# Recognizing a helix and a strand on SepF with a nanobody

A binder at this site had to meet different kinds of chemistry side by side. A helix offered polar and acidic groups at one end and small hydrophobic side chains at the other. Beside it lay a β-strand with backbone hydrogen-bonding groups and both positive and negative charges. The target was SepF, a cell division protein from Actinomycetes, and the binder was a 125-residue nanobody.

Target sequence: MVKTVRPVTYDDVIYIGHYFREGLPVVMDLTALANPDAQAFVDFAAGLVVGCGGTMERVAPKVFLLAPGSI

Starting nanobody: EVQLVESGGGLVEAGGSLRLSCVASGLTVSRADMAWFRQVPGQEREFVSHISGIDGSTYYADSVKGRFTISRDNAKNAMYLQMNELKPDDTAVYYCAADWQTLGKRYYSRNPEFWGQGTQVTVSS

The two are predicted to dock like this:
């Protein structure tokens, strides 16, 4: 099951971390954020993926797929 | 809004050197996948060099390896391309390009989301 998260404030970052650590693929849709705020989410997601294992790829402008490792 | 502004192009004799600069706004260069591309009229844009937003690792096209050096200056939010031993075949419009950092590595640098308007480099024989 893929979880889509569309943050509107930085507090929403906790949902990305929660679902990804549960082993779920996450679509991180940053289209509601200005680019500086979007880059902060990308920085968080990069650290999350490095720490937990997996990949992060951009699938559309400001939309990213975070895939857990071992799948 | 992301803006990328190139500078430092010009006319130079073969064997000479140029340093291209790209100043970014709306995106932090040290945490972005940054690249240089070049284009000769009538041809597709050609990859020149890339610096990773994740670990700062660098990659060069074979045609420029050993002659060109990509770097960045975090305080100025800028990226540079030092071009040495220039050849007439290096004549092109050089583009600064940027993308969000990713962990798919090299494949994402092929299709950057943000582009500058380009700076002309002309190498005379």
């Amino acid at each position: 099951m893929v979880k889509t998260v569309r943050p509107v404030t930085y507090d929403d970052v906790i949902y990305i971390g929660h679902y990804f650590r549960e082993g779920l693929p996450v679509v991180m849709d940053l289209t509601a954020l200005a680019n500086p705020d979007a880059q902060a989410f990308v920085d968080f997601a990069a650290g999350l993926v490095v720490g937990c294992g997996g990949t992060m790829e951009r699938v559309a402008p400001k939309v990213f797929l975070l895939a857990p490792g071992s799948i | 809004e992301v803006q990328l502004v190139e500078s430092g192009g010009g006319l130079v004799e073969a064997g000479g050197s140029l340093r291209l600069s790209c100043v970014a706004s709306g995106l932090t260069v040290s945490r972005a996948d940054m690249a240089w591309f070049r284009q000769v009229p009538g041809q597709e844009r050609e990859f020149v060099s890339h610096i990773s937003g994740i670990d700062g690792s660098t990659y060069y096209a074979d045609s420029v390896k050993g002659r060109f050096t990509i770097s960045r200056d975090n305080a100025k939010n800028a990226m540079y391309l030092q071009m040495n031993e220039l050849k007439p075949d290096d004549t092109a419009v050089y583009y600064c390009a940027a993308d969000w950092q990713t962990l798919g590595k090299r494949y994402y640098s092929r299709n950057p989301e943000f582009w500058g308007q380009g700076t002309q480099v002309t190498v005379s024989s």

All structures and outcomes were computed rather than measured, each effect coming from a comparison of predicted interfaces. Residues are numbered sequentially along each chain, not by an antibody scheme. Every substitution was in the nanobody, and each mutant was built on and compared with the baseline, the best design up to that point.

## 1. p.Trp100Leu

With p.Trp100Leu in CDR3, the nanobody was predicted to bind worse. The tryptophan had lain against SepF's Asn35, Ala38, Gln39, Val42, Lys62 and Phe64, while the mutant could not be placed reliably. Leucine is also hydrophobic, but was probably too small to span that surface.

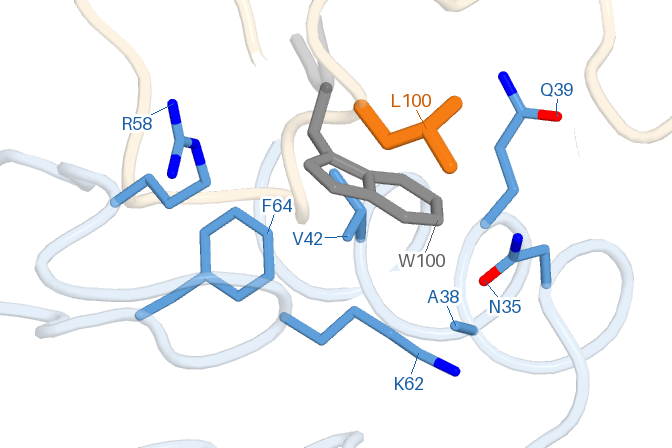
The p.Trp100Leu mutant overlaid on the baseline pose, with the old side chain gray, the new one orange and target residues, including Gln39, Val42 and Phe64, blue. Throughout, dashed lines are the polar contacts of just the one model drawn; the text goes by what most predictions agree on, which may be fewer bonds.

## 2. p.Asn111Gln

The CDR3 substitution p.Asn111Gln left predicted affinity about unchanged, and it was not kept. Asn111 had made a backbone hydrogen bond to SepF's Arg58. Such a bond might survive a longer side chain, but the mutant's pose was too uncertain to tell.

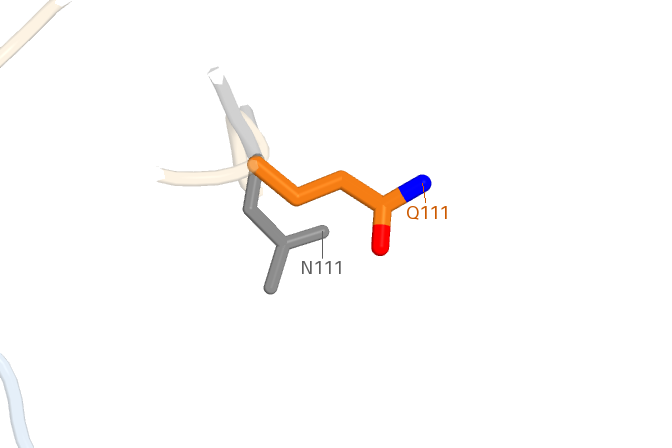
The p.Asn111Gln substitution, with no target residue close enough to draw.

## 3. p.Ile54Phe/p.Tyr107Glu

The double mutant p.Ile54Phe/p.Tyr107Glu was predicted to bind better and became the baseline. In CDR2, Ile54 had only grazed SepF's Ala46, whereas phenylalanine rested on both Ala46 and Val50. Position 107 in CDR3 made no stable contact in either form. Elsewhere, Asn111 lost its bond to the target's Arg58, and Glu113 its contact with the target's Pro61. Better coverage of the hydrophobic helix face was a plausible cause, although the two substitutions were not separated.

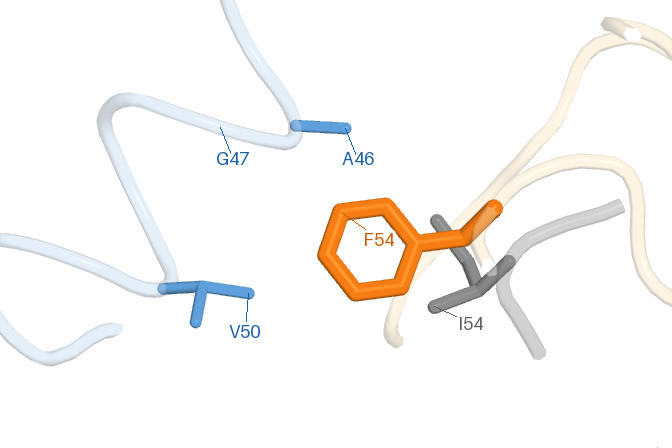
The p.Ile54Phe substitution beside target Ala46, Gly47 and Val50.

## 4. p.Trp100Leu

On the new baseline, p.Trp100Leu decreased predicted affinity. The indole had covered SepF's Asn35, Ala38, Gln39, Lys62 and Phe64, and without it no dependable pose emerged. The new packing at position 54 apparently could not compensate.

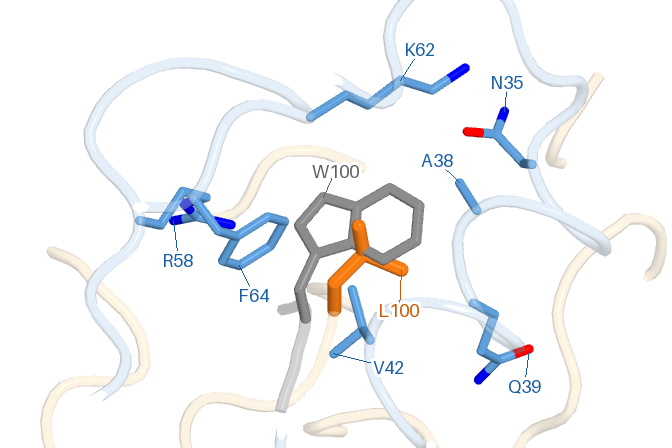
The p.Trp100Leu substitution near target Asn35, Gln39, Lys62 and Phe64.

## 5. p.Thr28Leu/p.Phe54Met/p.Asp99Trp

Combining p.Thr28Leu/p.Phe54Met/p.Asp99Trp, one substitution in each CDR, gave a far poorer predicted binder. Thr28 had made a backbone hydrogen bond to SepF's Gln39, Phe54 had covered its Ala46 and Val50, and Asp99 had formed a salt bridge with its Arg58. The mutant had no reliable pose. Tryptophan cannot replace a carboxylate in an ion pair, but the loss could not be assigned to any one substitution.

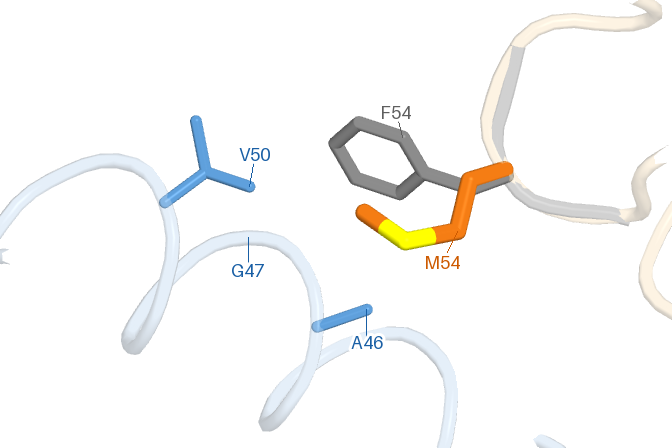
The p.Phe54Met substitution, overlaid on the baseline pose, beside target Ala46, Gly47 and Val50.

## 6. p.Gly26Ala/p.Gly104Ala

The mutant p.Gly26Ala/p.Gly104Ala was less likely to bind, by the model. Gly26 in CDR1 had brushed SepF's Asn35 and Pro36, and Gly104 in CDR3 its Met56. The mutant's placement was uncertain. An added methyl group may have crowded the interface or constrained a loop, though at which position remained unknown.

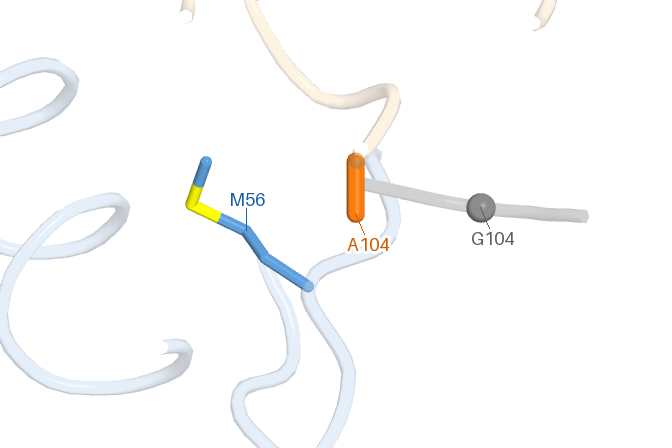
The p.Gly104Ala substitution, overlaid on the baseline pose, near target Met56.

## 7. p.Leu103Ile

Predicted affinity increased with p.Leu103Ile in CDR3, which was carried forward. Leucine had contacted SepF's Ala46, Val49 and Val50. Isoleucine kept these and also reached the target strand at Thr55 and Met56. It restored a backbone-to-backbone hydrogen bond with Met56 that the starting design had made. β-branched residues favor extended backbones, which may have suited pairing with a strand.

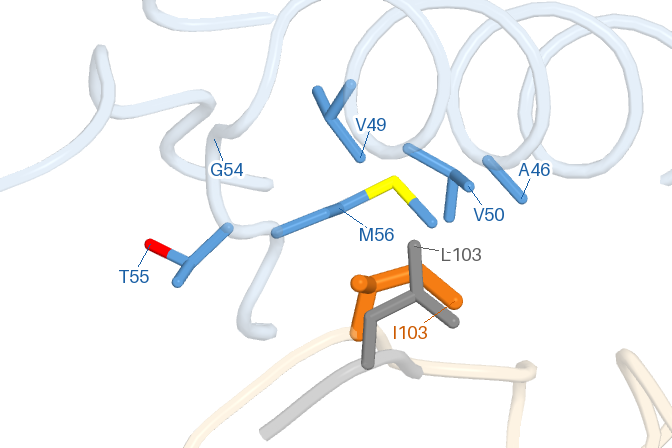
The p.Leu103Ile substitution among target Ala46, Val49, Val50, Thr55 and Met56.

## 8. p.Arg106Ser

The CDR3 mutant p.Arg106Ser was predicted to bind worse. Neither residue touched SepF consistently. However, the nanobody's Arg31 lost its packing and Gln101 its hydrogen bond, both with the target's Asp43, and Phe54 left the target's Ala46. Arg106 may therefore have supported the binding loops indirectly.

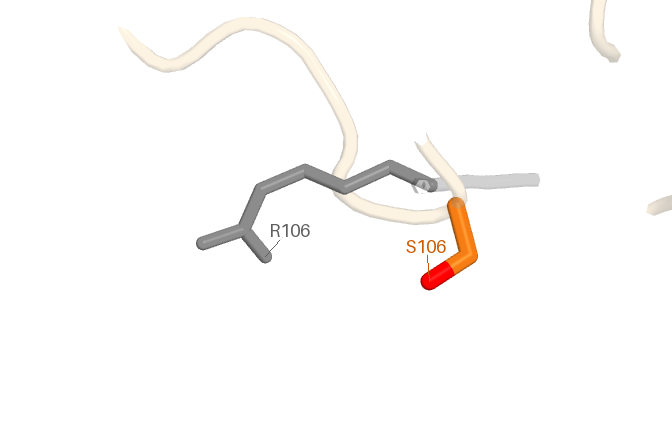
The p.Arg106Ser substitution, with no target residue close enough to draw.

## 9. p.Phe54Trp

Enlarging the CDR2 ring through p.Phe54Trp produced a poorer predicted binder. Tryptophan lay on SepF's Ala46 and Val50 just as phenylalanine had. The extra bulk found no new partner, but the contacts alone did not explain the decline.

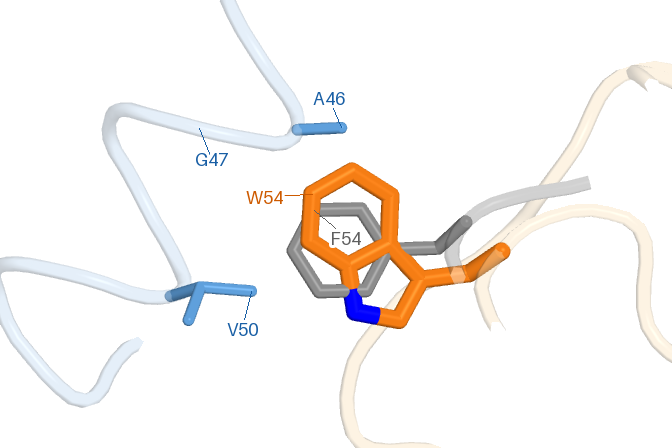
The p.Phe54Trp substitution beside target Ala46, Gly47 and Val50.

## 10. p.Trp100Leu

In the Ile103 background, p.Trp100Leu was predicted to bind far worse. This time the leucine could be located. It retained SepF's Gln39 and Phe64 and picked up Val42, but gave up Asn35, Ala38 and Lys62. The nanobody's framework Val2 gained contact with the target's Asn35, evidently a poor replacement for the reach of the indole.

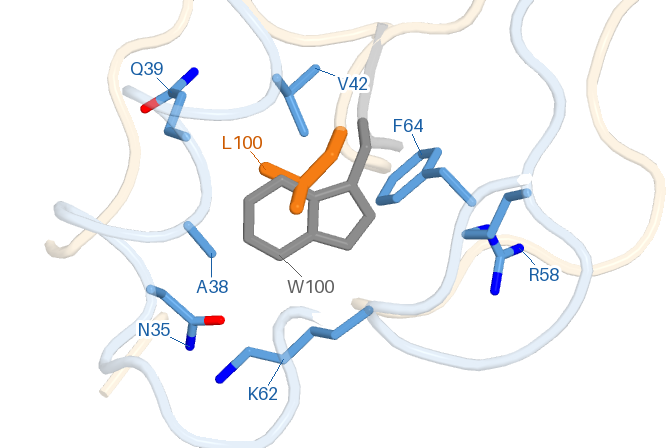
The p.Trp100Leu substitution near target Ala38, Gln39, Val42 and Phe64.

## 11. p.Arg31Asp

The CDR1 charge reversal p.Arg31Asp sharply decreased predicted affinity. Arg31 had leaned on SepF's Gln39 and Asp43, with a backbone hydrogen bond to the former and a salt bridge to the latter. No trustworthy pose remained. The mutant probably suffered both from losing the arginine and from bringing two carboxylates together.

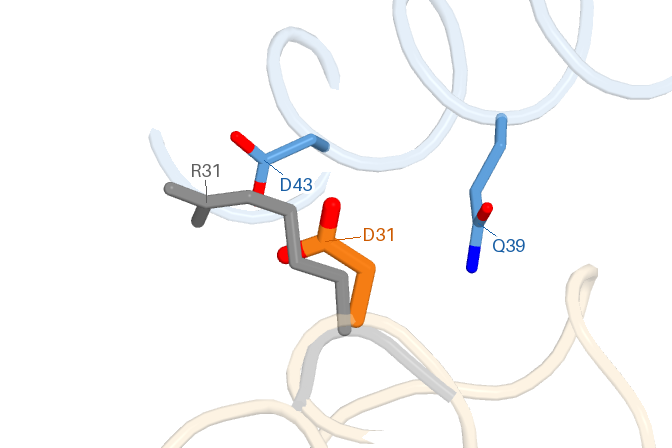
The p.Arg31Asp substitution, overlaid on the baseline pose, near target Gln39 and Asp43.

## 12. p.Leu27Gln

With p.Leu27Gln in CDR1, the nanobody was far less likely to bind, by the model. Leu27 had rested against SepF's Gln39, and the mutant could not be positioned with confidence. A polar amide presumably served less well than a hydrocarbon, either against that glutamine or in holding the loop's shape.

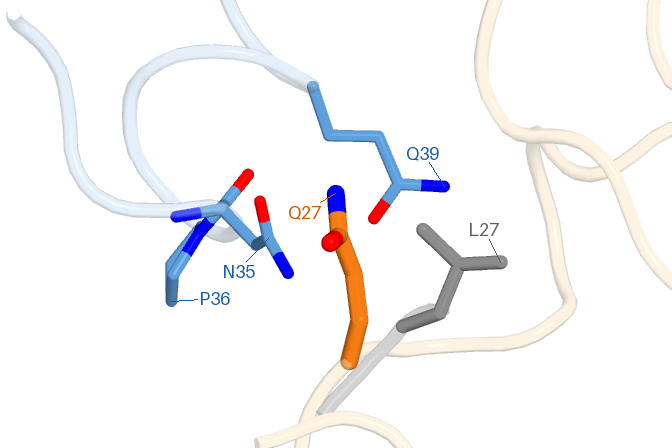
The p.Leu27Gln substitution, overlaid on the baseline pose, near target Asn35, Pro36 and Gln39.

## 13. p.Gln101Val

Predicted affinity held roughly steady with p.Gln101Val in CDR3, and the baseline was retained. Glutamine had contacted SepF's Val42 and Ala46 and hydrogen-bonded to Asp43, whereas valine merely skimmed Met56. The nanobody's Arg31 also stopped packing against the target's Asp43. The contacts did not reveal why these losses cost so little.

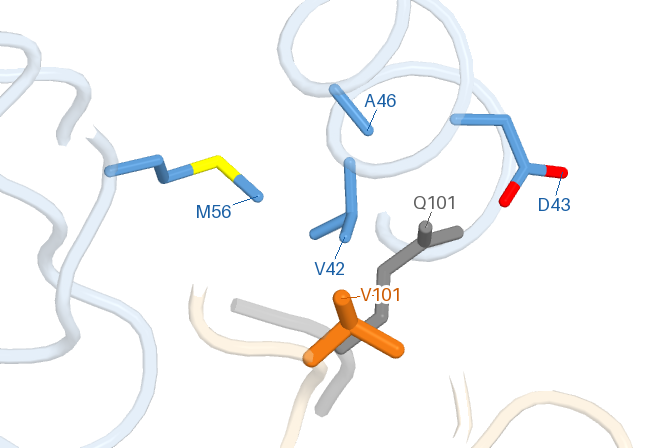
The p.Gln101Val substitution near target Val42, Asp43, Ala46 and Met56.

## 14. p.Lys105Ile

The CDR3 mutant p.Lys105Ile was a poorer predicted binder. Lysine had made no lasting contact, while isoleucine settled against SepF's Thr55 and Glu57. The added contact brought no net benefit, perhaps because it placed a purely hydrocarbon side chain against a carboxylate that prefers water.

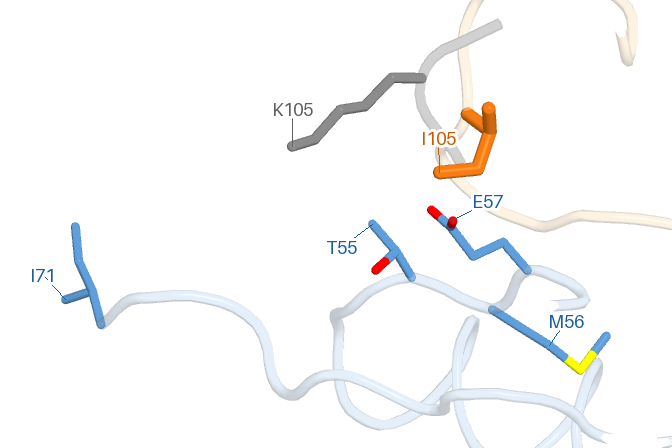
The p.Lys105Ile substitution near target Thr55, Met56 and Glu57.

## 15. p.Pro112Trp

Introducing p.Pro112Trp into CDR3 increased predicted affinity and set a new baseline. Both residues made only glancing contact with SepF's Arg58, but the nanobody's Gly26 gained a backbone hydrogen bond to the target's Asn35. The benefit seemed indirect, possibly arising from a shift in the loops.

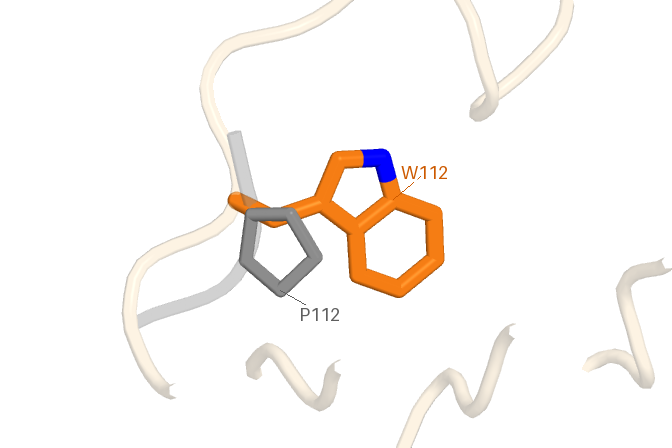
The p.Pro112Trp substitution, with no target residue close enough to draw.

## 16. p.Arg31Tyr

The CDR1 mutant p.Arg31Tyr was predicted to bind far worse. In this baseline Arg31 only brushed SepF's Gln39 and Asp43, yet replacing it left no credible pose. Since both an acidic and a neutral replacement had fared badly, positive charge near the target's Asp43 may have mattered even without a steady salt bridge.

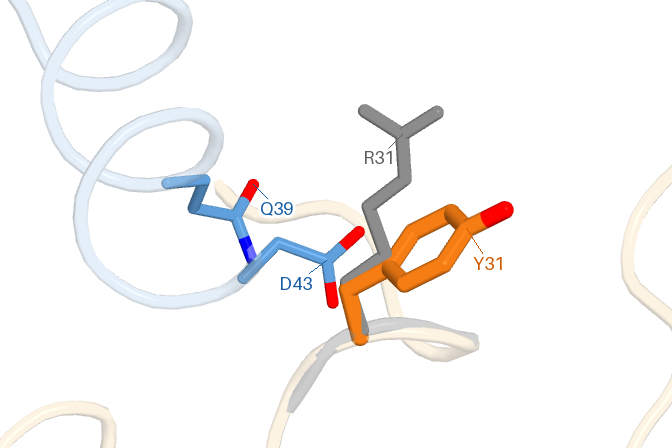
The p.Arg31Tyr substitution, overlaid on the baseline pose, near target Gln39 and Asp43.

## 17. p.Thr102Ser/p.Gly104Val/p.Lys105Pro

The CDR3 triple mutant p.Thr102Ser/p.Gly104Val/p.Lys105Pro was predicted to bind better and was kept. Thr102 had pressed on SepF's Glu57, whereas serine lightly touched Met56, Glu57 and Arg58. Valine extended glycine's faint contact with the target's Thr55 to Met56 and Glu57, and proline grazed Thr55 where lysine had had no stable partner. Gln101 lost contact with the target's Ala46, and Glu113 with its Pro61. Valine and proline may have stiffened the loop along the strand, but no individual contribution was isolated.

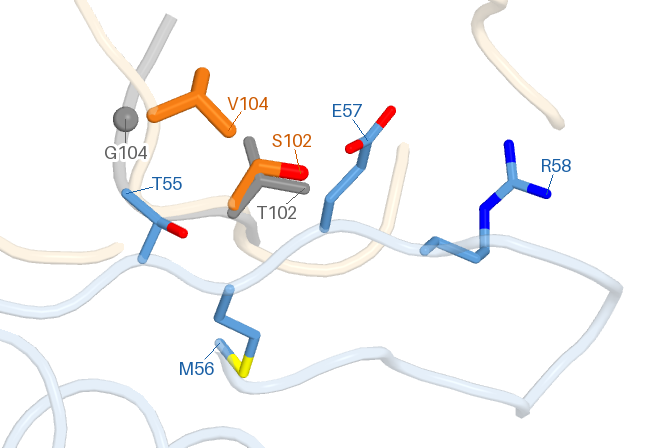
The p.Thr102Ser and p.Gly104Val substitutions along target Thr55, Met56, Glu57 and Arg58.

## What the predictions favored at this site

The best design carried p.Ile54Phe/p.Thr102Ser/p.Leu103Ile/p.Gly104Val/p.Lys105Pro/p.Tyr107Glu/p.Pro112Trp. It was predicted to bind far better than the starting nanobody, and its interface was modelled with confidence.

Best design: EVQLVESGGGLVEAGGSLRLSCVASGLTVSRADMAWFRQVPGQEREFVSHISGFDGSTYYADSVKGRFTISRDNAKNAMYLQMNELKPDDTAVYYCAADWQSIVPREYSRNWEFWGQGTQVTVSS

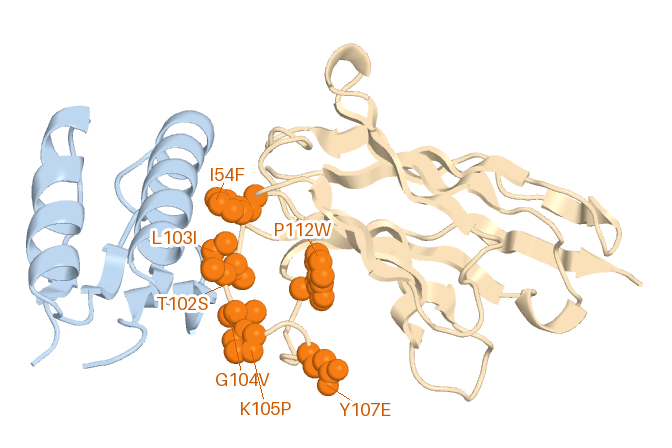
The final complex, with SepF pale blue, the nanobody pale orange and the side chains that differ from the start as orange spheres.

At the polar end of SepF's helix, the predictions favored a broad aromatic side chain at nanobody position 100, reaching across to the target's Lys62 and Phe64. They also favored hydrophobic Leu27 against the target's Gln39, flanked by backbone hydrogen bonds from Gly26 and Thr28. Arginine was preferred at position 31, near the target's Asp43, whereas position 101 tolerated valine.

On the hydrophobic face around SepF's Ala46 and Val50, the preferred side chains were phenylalanine at 54 and isoleucine at 103, whose backbone paired with the target's Met56. The nanobody's Asp99 and Glu113 answered the charge of the target's Arg58, although neither was tested alone. Arg106 and Trp112 appeared to help indirectly.

The predictions argued against shrinking Trp100 to leucine, enlarging Phe54 to tryptophan, making position 27 polar, removing the arginine at 31 or 106, and setting isoleucine at 105 against SepF's Glu57.